The target was the copper chaperone CopZ: MEKAILKVEGMSCSHCEKAVKNAAGSIDGVKSVEVDLSAKTVTVEYDPNAASLDAICDAIEDQGYDVERP

The starting antibody Fv, with heavy (HC) and light (LC) chains each numbered sequentially: VH: QVQLVQSGGGVVQPRRSLRLSCAASGFTFSDSLMHWVRQAPGKGLEWVAVINVDGSEKYYADSVKGRFTVSRDNSKNTLYLQMNSLRAEDTSVYYCARQETVNGNIYANPRGLDTWGQGTLVTVSS VL: QPVLTQPPSASGSPGQRVTISCSGSSSNIGRRRVNWYQQLPGTAPKLLIYSNNRRPSGVPDRFSGSKSGTSASLAISGLQSEDEAVYYCAAKEGFGSADIVFGGGTKLTVL

Here is the predicted structure of the unmutated complex.
């Protein structure tokens, strides 16, 4: 299990939080997704053998948010 | 059918003004980000401006900042570019383009510029 | 000078595979998705590839995109005479930027 904190621009409301949690959380190997709207971060726990950080970032960006990739 | 139809180009003298129009149909205009992109004769594409879904956020290339203003009228499904203090180097074909968006975020571009107008030639010449 | 660097020209014969490179920086291609546009002679650009490697509806699967590090590549397999066009790569300038930067364009000639 690895943990990543991603900076994400464009999240402004609780609807945004739900969309991000659903998109990133639907990827096989993602254990948890936590959104901090005030800090503009998304924290993910995932199995690096089952999911890639790039795929997680892609899922968030597909919802219309801007993700700073590490 | 998704369509962008442009008008308003022409030949103008330096330091004069011109307004371009881009009429949208076949999609919900107020749900899309809109861009202006220009192409000087024989040259490549240059991004000019973007405006968000309700017009509250606007960004410009440094080359046009302070001279050009992008605007939209969602009740008329129309995008505008007001070009003031025109220079010879502004001579280009100007394209309007749609960026499809999920939530209106001006910073993300997951779908690119998926629909383009036909282009409008602006010639700035003495 | 364009922010993204492409070769000014490329060529191939019908049926061949050609690739067009696009070189950028860590702030654009390195951290941002790449789009590709096709501009046929005398026409407006058309979105060909988005999000590095995705095709819009109506774009044949012989067009493909990839990205590695700060570089992107457009590949065209089974080259056809109608593929003769100028190809542009594009990306957002950086995180938190609304600006799009384009490559200088690559004129593809089908021999």
């Amino acid at each position: 299990m690895e943990k990543a904190i991603l900076k994400v621009e464009g999240m402004s409301c609780s609807h945004c939080e739900k969309a991000v949690k659903n998109a990133a959380g639907s990827i096989d190997g993602v254990k948890s997704v936590e959104v901090d709207l005030s800090a503009k971060t998304v924290t993910v726990e995932y199995d690096p053998n089952a999911a890639s950080l790039d795929a997680i970032c892609d899922a968030i960006e597909d919802q219309g948010y801007d993700v700073e990739r590490p | 059918q998704v369509q962008l139809v442009q008008s308003g180009g022409g030949v103008v003298q330096p330091r004069r003004s011109l307004r371009l129009s881009c009429a949208a149909s076949g999609f919900t205009f107020s749900d899309s980000l809109m861009h202006w992109v220009r192409q000087a004769p024989g040259k490549g594409l240059e991004w000019v401006a973007v405006i968000n879904v309700d017009g509250s956020e606007k960004y410009y290339a440094d080359s046009v900042k302070g001279r050009f203003t992008v605007s939209r009228d969602n009740s008329k499904n129309t995008l505008y570019l007001q070009m003031n203090s025109l220079r010879a180097e502004d001579t280009s074909v100007y394209y309007c383009a749609r960026q499809e968006t999920v939530n209106g975020n001006i910073y993300a571009n997951p779908r690119g510029l998926d629909t383009w107008g036909q282009g409008t030639l602006v010639t700035v010449s003495s | 000078q364009p922010v993204l660097t492409q070769p000014p020209s490329a060529s191939g014969s019908p049926g061949q595979r050609v690739t067009i490179s696009c070189s950028g920086s860590s702030s654009n291609i390195g951290r941002r998705r790449v789009n590709w546009y096709q501009q046929l002679p005398g026409t407006a650009p058309k979105l060909l590839i988005y999000s590095n490697n995705r095709r819009p509806s109506g774009v044949p699967d012989r067009f493909s995109g990839s990205k590695s590090g700060t570089s992107a590549s457009l590949a065209i397999s089974g080259l056809q005479s109608e593929d003769e066009a100028v190809y542009y790569c594009a990306a957002k300038e950086g995180f938190g930027s609304a600006d799009i930067v384009f490559g200088g364009g690559t004129k593809l000639t089908v021999l």

All structures and changes in binding came from a model's predictions for each variant, not from measurements.

Design 1 carried HC N105T/LC G96K. In the starting Fv, HC Asn105 (CDR-H3) hydrogen-bonded to the backbone of target Glu9 and Gly64, and LC Gly96 (CDR-L3) made a backbone hydrogen bond to target Asp66. The pair was predicted to improve binding and became the incumbent. Thr105 only grazed Gly64, whereas Lys96 kept the backbone bond, lay against Glu9 and formed a salt bridge with it. Elsewhere, LC Arg31 gained a backbone hydrogen bond to target Arg69, and LC Arg54 lost its salt bridge to target Asp62. The new charge pair may have outweighed the losses, although this design did not separate the edits.

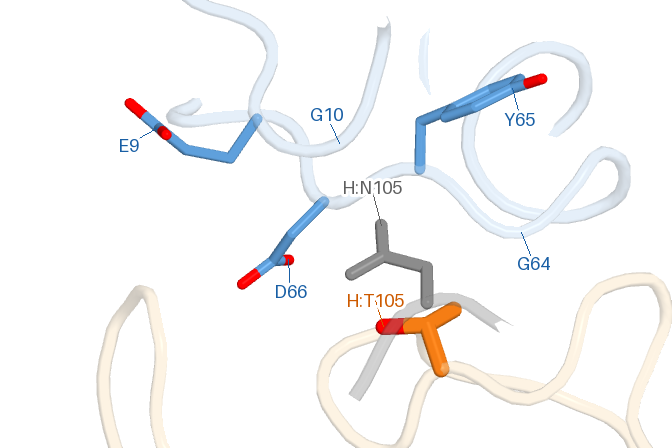
HC N105T near target Glu9, Gly64 and Tyr65, with the old side chain gray, the new one orange and target residues blue. Only one of the repeated predictions is pictured each time, with dashes for its possible hydrogen bonds; some don't hold up in repeat predictions, and the text doesn't count them.

Design 2 introduced HC G104E/LC R31K/LC R32Q. HC Gly104 had no steady target contact; in CDR-L1, Arg31 rested against target Arg69 and bonded to it through the backbone, while Arg32 paired with target Asp66. This design ranked higher and replaced the incumbent. Lys31 retained only the packing, and neither Glu104 nor Gln32 engaged the target consistently. However, LC Lys92 took over the salt bridge to Asp66, and HC Pro110 settled against target Asp62. The benefit may have been indirect and could not be assigned to one edit.

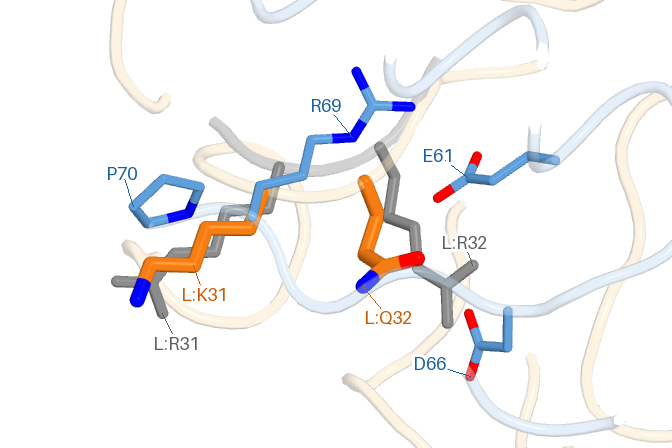
LC R31K/R32Q with target Glu61, Asp66, Arg69 and Pro70.

Design 3 made the single edit LC F95S. The ring of Phe95, in CDR-L3, lay across target Lys7, Glu9, Asp66, Val67 and Glu68. The calculation strongly disfavored the edit, and the incumbent stayed. No reliable bound arrangement emerged, probably because a small, polar serine could not cover the patch between the target's strand and its C-terminal loop.

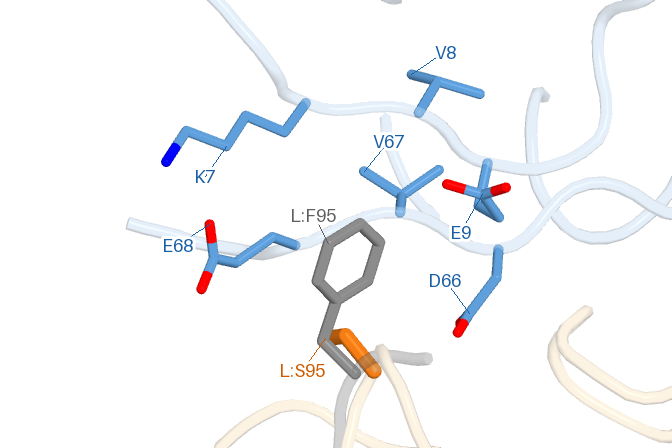
LC F95S, overlaid on the earlier pose, with target Lys7, Glu9 and Asp66 to Glu68.

Design 4 combined HC V102P/LC K96D/LC S97N. HC Val102 sat against target Gln63, LC Lys96 touched Glu9 and made its backbone bond to Asp66, and LC Ser97 brushed Asp66. The variant ranked far lower and was discarded. The model could not place it with confidence. Asp96 would have brought negative charge toward the target's Glu9 and Asp66, and proline may have distorted CDR-H3, but neither effect was isolated.

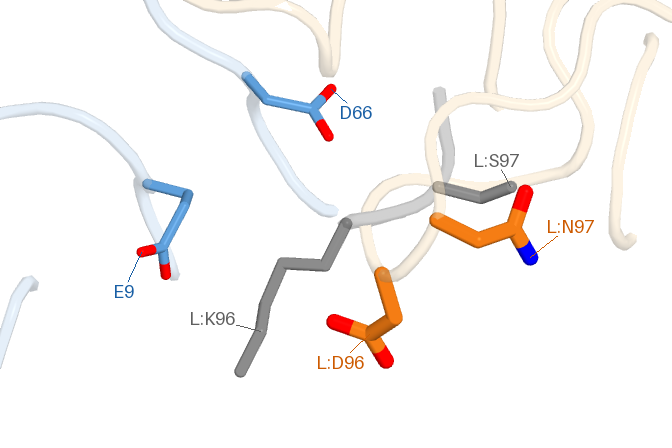
LC K96D/S97N, overlaid on the earlier pose, with target Glu9 and Asp66.

In design 5, LC F95H exchanged the ring that covered target Lys7, Glu9 and Asp66 to Glu68 for an imidazole. By the model, this variant was much less likely to bind, and it was dropped. Its position on the target was uncertain. Histidine is aromatic but smaller and more polar than phenylalanine, which suggested that a flat ring alone was insufficient.

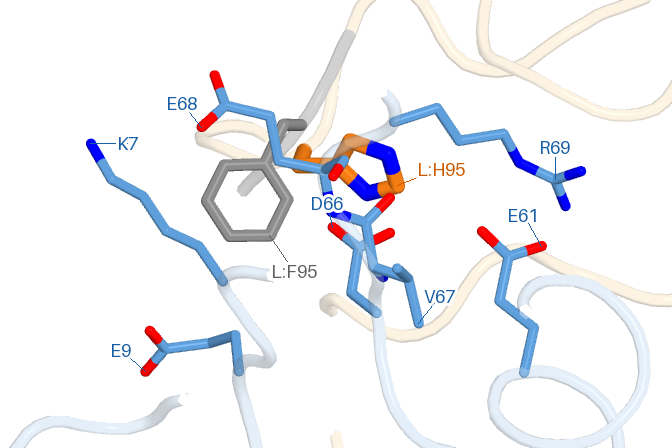
LC F95H, overlaid on the earlier pose, with target Lys7, Glu9 and Asp66 to Arg69.

Design 6 carried HC T105D/LC G94L/LC K96L. HC Thr105 lightly touched target Gly64 and Tyr65, LC Gly94 skimmed Asp66, and LC Lys96 contacted Glu9 and Asp66. The combination greatly underperformed in silico, leaving the incumbent unchanged. No dependable complex was modelled. An added carboxylate near target Glu9, the loss of the lysine's charge and new bulk in place of glycine could each have contributed.

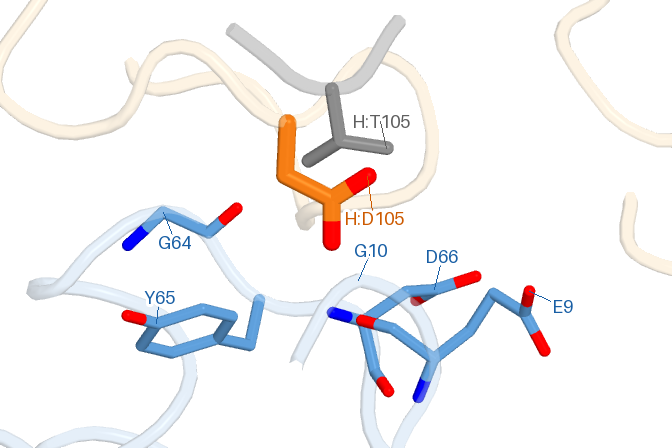
HC T105D, overlaid on the earlier pose, with target Glu9, Gly64, Tyr65 and Asp66.

Design 7 tested LC F95L, again replacing the phenyl ring that spanned target Lys7, Glu9 and Asp66 to Glu68. The edit was predicted to impair binding severely and was not kept. The model found no convincing placement. Leucine preserved hydrophobicity but not the broad, flat face, so the site appeared to need shape as well as nonpolar character.

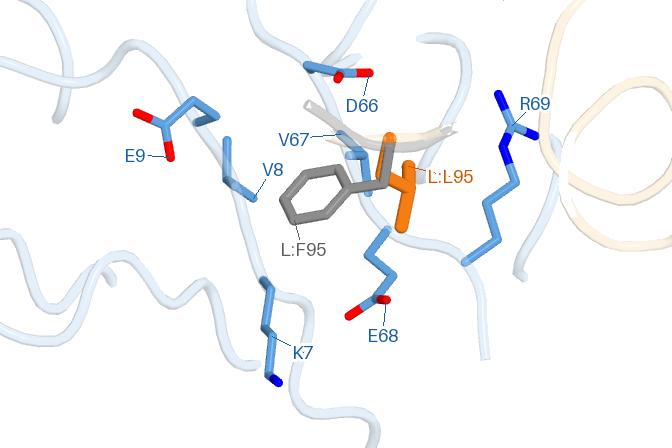
LC F95L, overlaid on the earlier pose, with target Lys7 to Glu9 and Asp66 to Arg69.

Design 8 changed CDR-L1 with LC R33K. Arg33 leaned on target Asp58 and formed salt bridges with Asp58, Glu61 and Asp62 on the target's helix, despite the like charge of nearby target Arg69. The variant ranked far below the incumbent and was set aside. Although the positive charge remained, the binding mode was no longer well defined. Arginine's wide guanidinium group can engage several carboxylates at once, which lysine's shorter side chain and single amine probably could not reproduce.

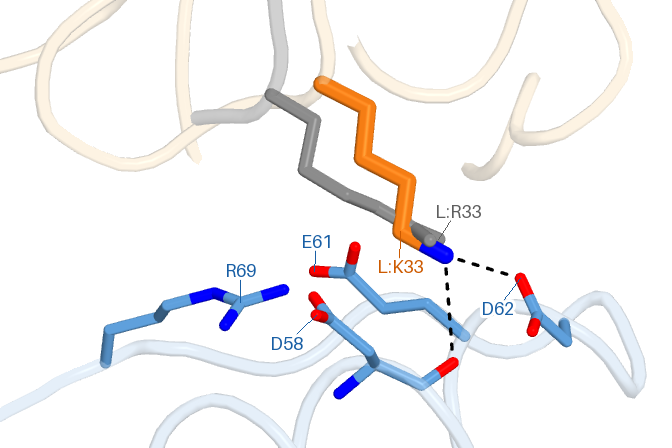
LC R33K with target Asp58, Glu61, Asp62 and Arg69.

Design 9, HC T105N, restored the starting residue where threonine had only grazed target Gly64 and Tyr65. It outperformed the incumbent in silico and took its place. Asn105 recovered its hydrogen bonds to the backbone of Glu9 and Gly64, and HC Tyr107 gained contact with Glu9, while HC Pro110 left Asp62. The amide seemed to reach backbone groups that the shorter threonine could not. This also implied that the gain in design 1 had come from LC Lys96.

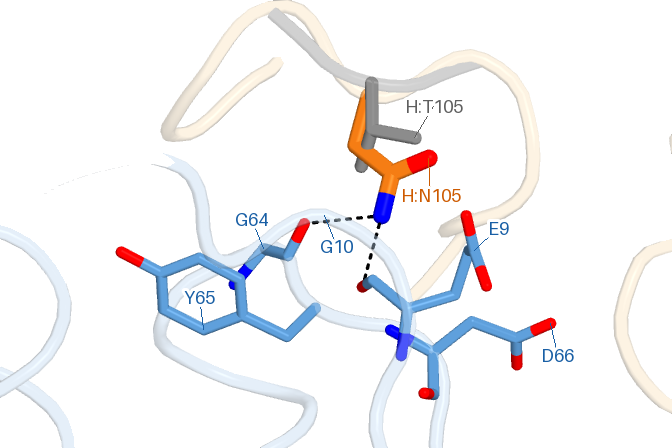
HC T105N with target Glu9, Gly10, Gly64 and Tyr65.

Design 10 combined HC V102D/HC N105I/LC F95R. HC Val102 contacted target Gln63, HC Asn105 bonded to the backbone of Glu9 and Gly64, and LC Phe95 covered the patch around Val67. The calculation heavily disfavored this set, and it was rejected. No trustworthy pose resulted. Isoleucine could not supply the amide's hydrogen bonds, and two nonpolar residues had become charged; losing Phe95 might have sufficed, given the single edits there.

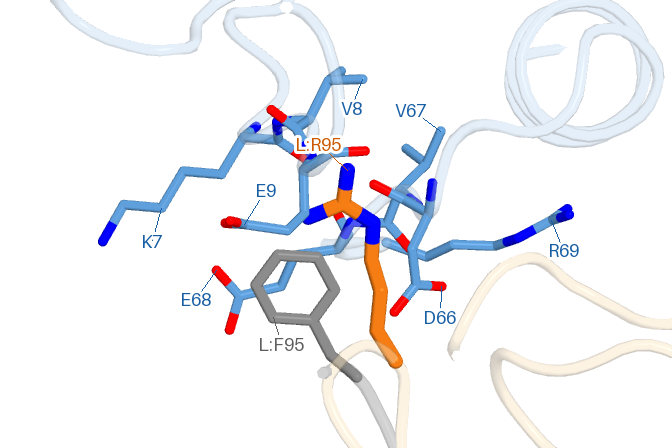
LC F95R, overlaid on the earlier pose, with target Lys7 to Glu9 and Asp66 to Arg69.

Design 11 introduced HC Y107F/LC R33L/LC F95I. HC Tyr107 lay against target Glu9 and Asp66, LC Arg33 paired with the acidic helix, and LC Phe95 bridged strand and loop. The model judged the variant far less likely to bind, so the incumbent remained. Its docking was unresolved. Both LC positions had already proved sensitive to milder edits, and the result therefore said little about the tyrosine hydroxyl.

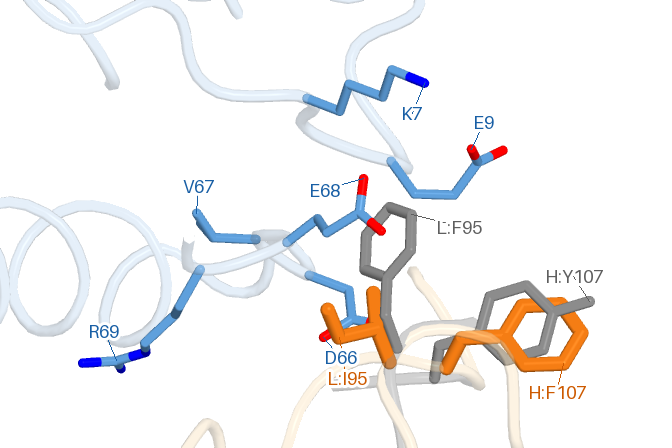
LC F95I/HC Y107F, overlaid on the earlier pose, with target Lys7, Glu9 and Asp66 to Arg69.

Design 12 carried LC K31Y/F95E/S97Y. Lys31 rested on target Arg69, Phe95 lay over Lys7, Glu9 and Asp66 to Glu68, and Ser97 just reached Asp66. A large loss of binding was predicted, and the edits were abandoned. The complex could not be modelled reliably. Glutamate at 95 would have faced the target's Glu9, Asp66 and Glu68, plausibly adding repulsion to lost packing; the tyrosines could not be judged separately.

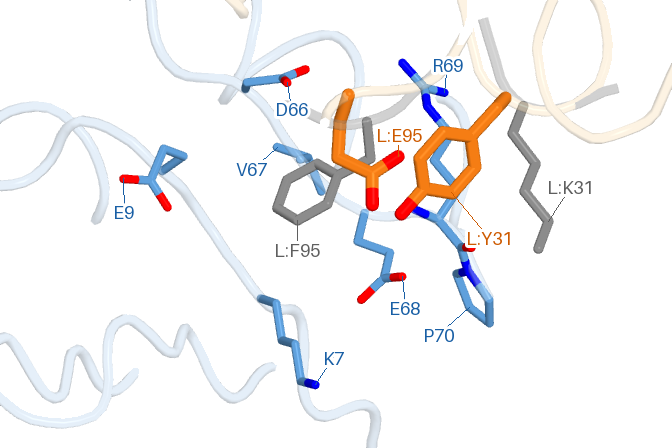
LC F95E/K31Y, overlaid on the earlier pose, with target Lys7, Glu9 and Asp66 to Pro70.

Design 13 comprised HC V102I/LC G94F/LC F95I. HC Val102 touched target Gln63, LC Gly94 had marginal contact with Asp66, and LC Phe95 occupied its patch around Val67. The design ranked much lower and was not carried forward. The model settled on no credible pose. A phenyl ring one position earlier apparently did not substitute for Phe95, and it may itself have disturbed the loop.

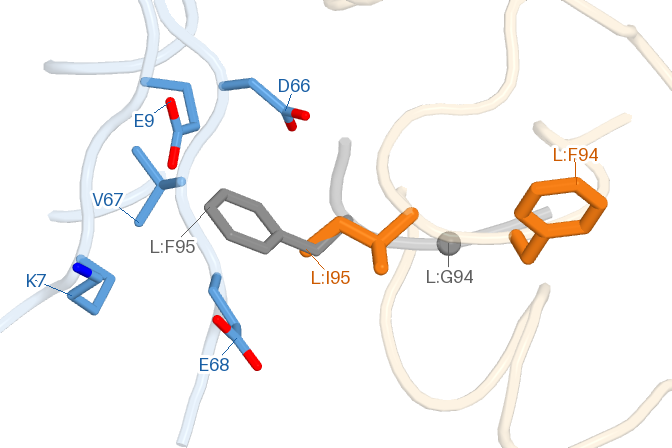
LC F95I/G94F with target Lys7, Glu9 and Asp66 to Glu68.

Design 14 tested HC N103T in CDR-H3. Asn103 hydrogen-bonded to the backbone of target Gln63 and Gly64 and lay against Gly64. The edit was disfavored by the calculation, and asparagine was retained. Thr103 kept the bond to Gly64 but lost both the packing and the bond to Gln63. Its shorter, branched side chain probably matched the end of the target's helix less completely.

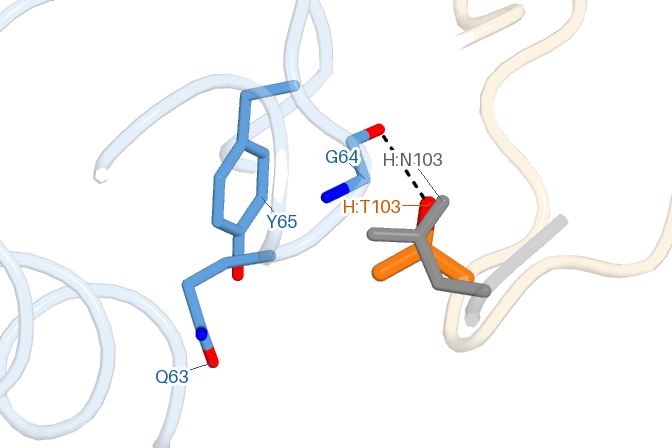
HC N103T with target Gln63, Gly64 and Tyr65.

Design 15 reverted LC position 96 with K96G. In the incumbent, Lys96 packed and formed a salt bridge with target Glu9, besides its backbone bond to Asp66. The reversion underperformed in silico and was not adopted. Gly96 preserved only the backbone bond, and HC Tyr107 also lost contact with Glu9. This supported a contribution from the lysine side chain itself, most likely through its reach and charge.

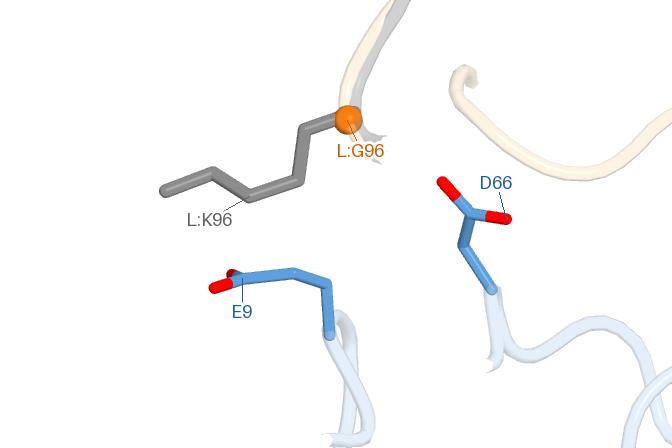
LC K96G with target Glu9 and Asp66.

Design 16 made the edit HC N105D, at the amide that bonded to the backbone of target Glu9 and Gly64. Binding was predicted to be sharply impaired, and the incumbent stood. No well-supported complex was obtained. Aspartate has nearly the same shape as asparagine, but its side chain cannot donate hydrogen bonds and would carry negative charge toward Glu9 and Asp66. That may explain why neutral threonine had been tolerated here and aspartate was not.

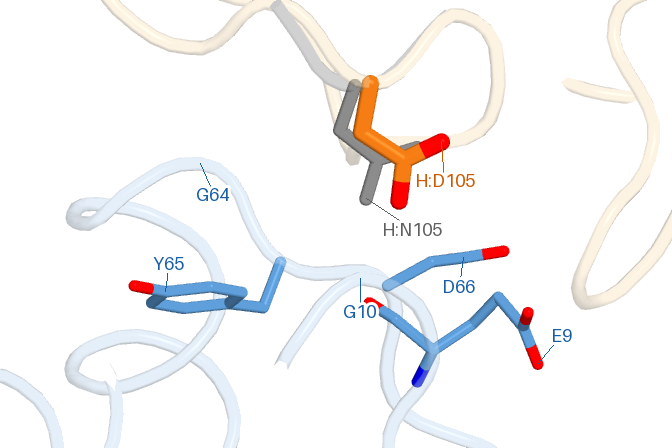
HC N105D, overlaid on the earlier pose, with target Glu9, Gly64, Tyr65 and Asp66.

Design 17 tested LC G94V, at a glycine that only skimmed target Asp66. It ranked far lower, and glycine was kept. The model could not position the variant confidently. So slight a contact did not explain the loss; glycine may instead have allowed the CDR-L3 conformation that presented Phe95 and Lys96, consistent with the designs containing leucine or phenylalanine here.

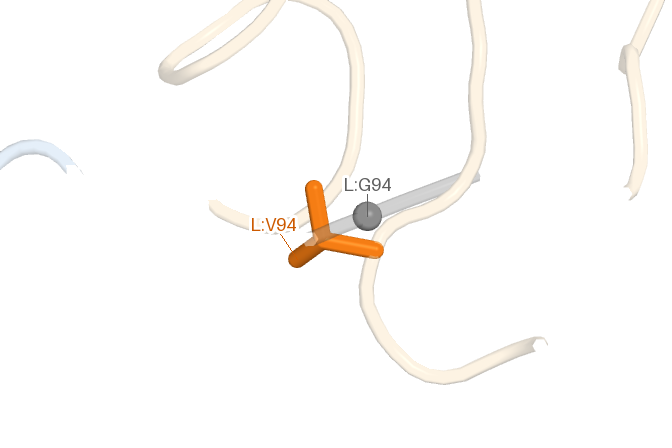
LC G94V, with no target residue close enough to be drawn.

Design 18 carried HC N52G in CDR-H2, where Asn52 had no steady contact with the target. The calculation favored the edit, and the design became the incumbent. Gly52 likewise made no lasting contact, so the contacts offered no explanation. An indirect effect on neighbouring loops was possible.

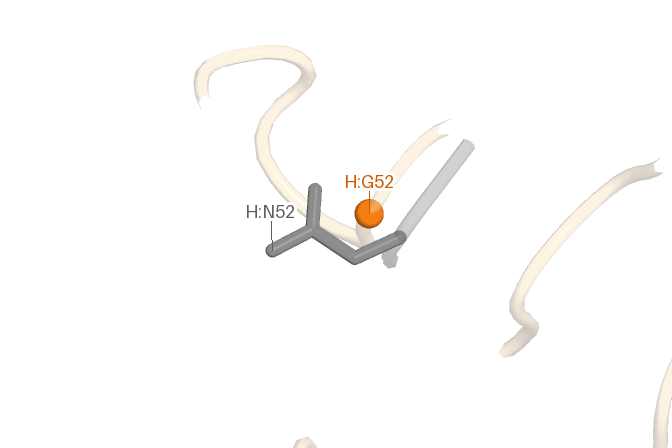
HC N52G, with no target residue close enough to be drawn.

Design 18 was the best overall. It differed from the start by HC N52G/G104E and LC R31K/R32Q/G96K and ranked far above it, although its predicted interface was only moderately confident.

Its sequence was: VH: QVQLVQSGGGVVQPRRSLRLSCAASGFTFSDSLMHWVRQAPGKGLEWVAVIGVDGSEKYYADSVKGRFTVSRDNSKNTLYLQMNSLRAEDTSVYYCARQETVNENIYANPRGLDTWGQGTLVTVSS VL: QPVLTQPPSASGSPGQRVTISCSGSSSNIGKQRVNWYQQLPGTAPKLLIYSNNRRPSGVPDRFSGSKSGTSASLAISGLQSEDEAVYYCAAKEGFKSADIVFGGGTKLTVL

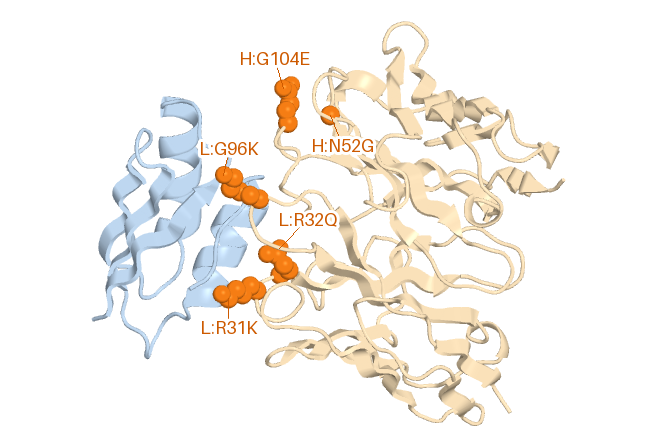
The whole final complex, with the target pale blue, the binder pale orange and side chains differing from the start as orange spheres.

Against CopZ, the predictions favored a large, flat, nonpolar ring at LC 95, covering target Lys7, Glu9 and Asp66 to Glu68, and an arginine at LC 33, facing target Asp58, Glu61 and Asp62. They preferred neutral amides at HC 103 and 105 for the exposed backbone of target Gln63, Gly64 and Glu9, a lysine at LC 96 beside Glu9, and a glycine at LC 94. In the final model, LC Arg54 and Lys92 added salt bridges to target Asp62 and Asp66, while HC Val102, Tyr107 and Ala108 and LC Lys31 supplied packing, though none of these was tested alone. The calculations argued against replacing LC Phe95 or Arg33 even conservatively, adding bulk at LC 94, exchanging the CDR-H3 asparagines for threonine, and placing negative charge near target Glu9 and Asp66.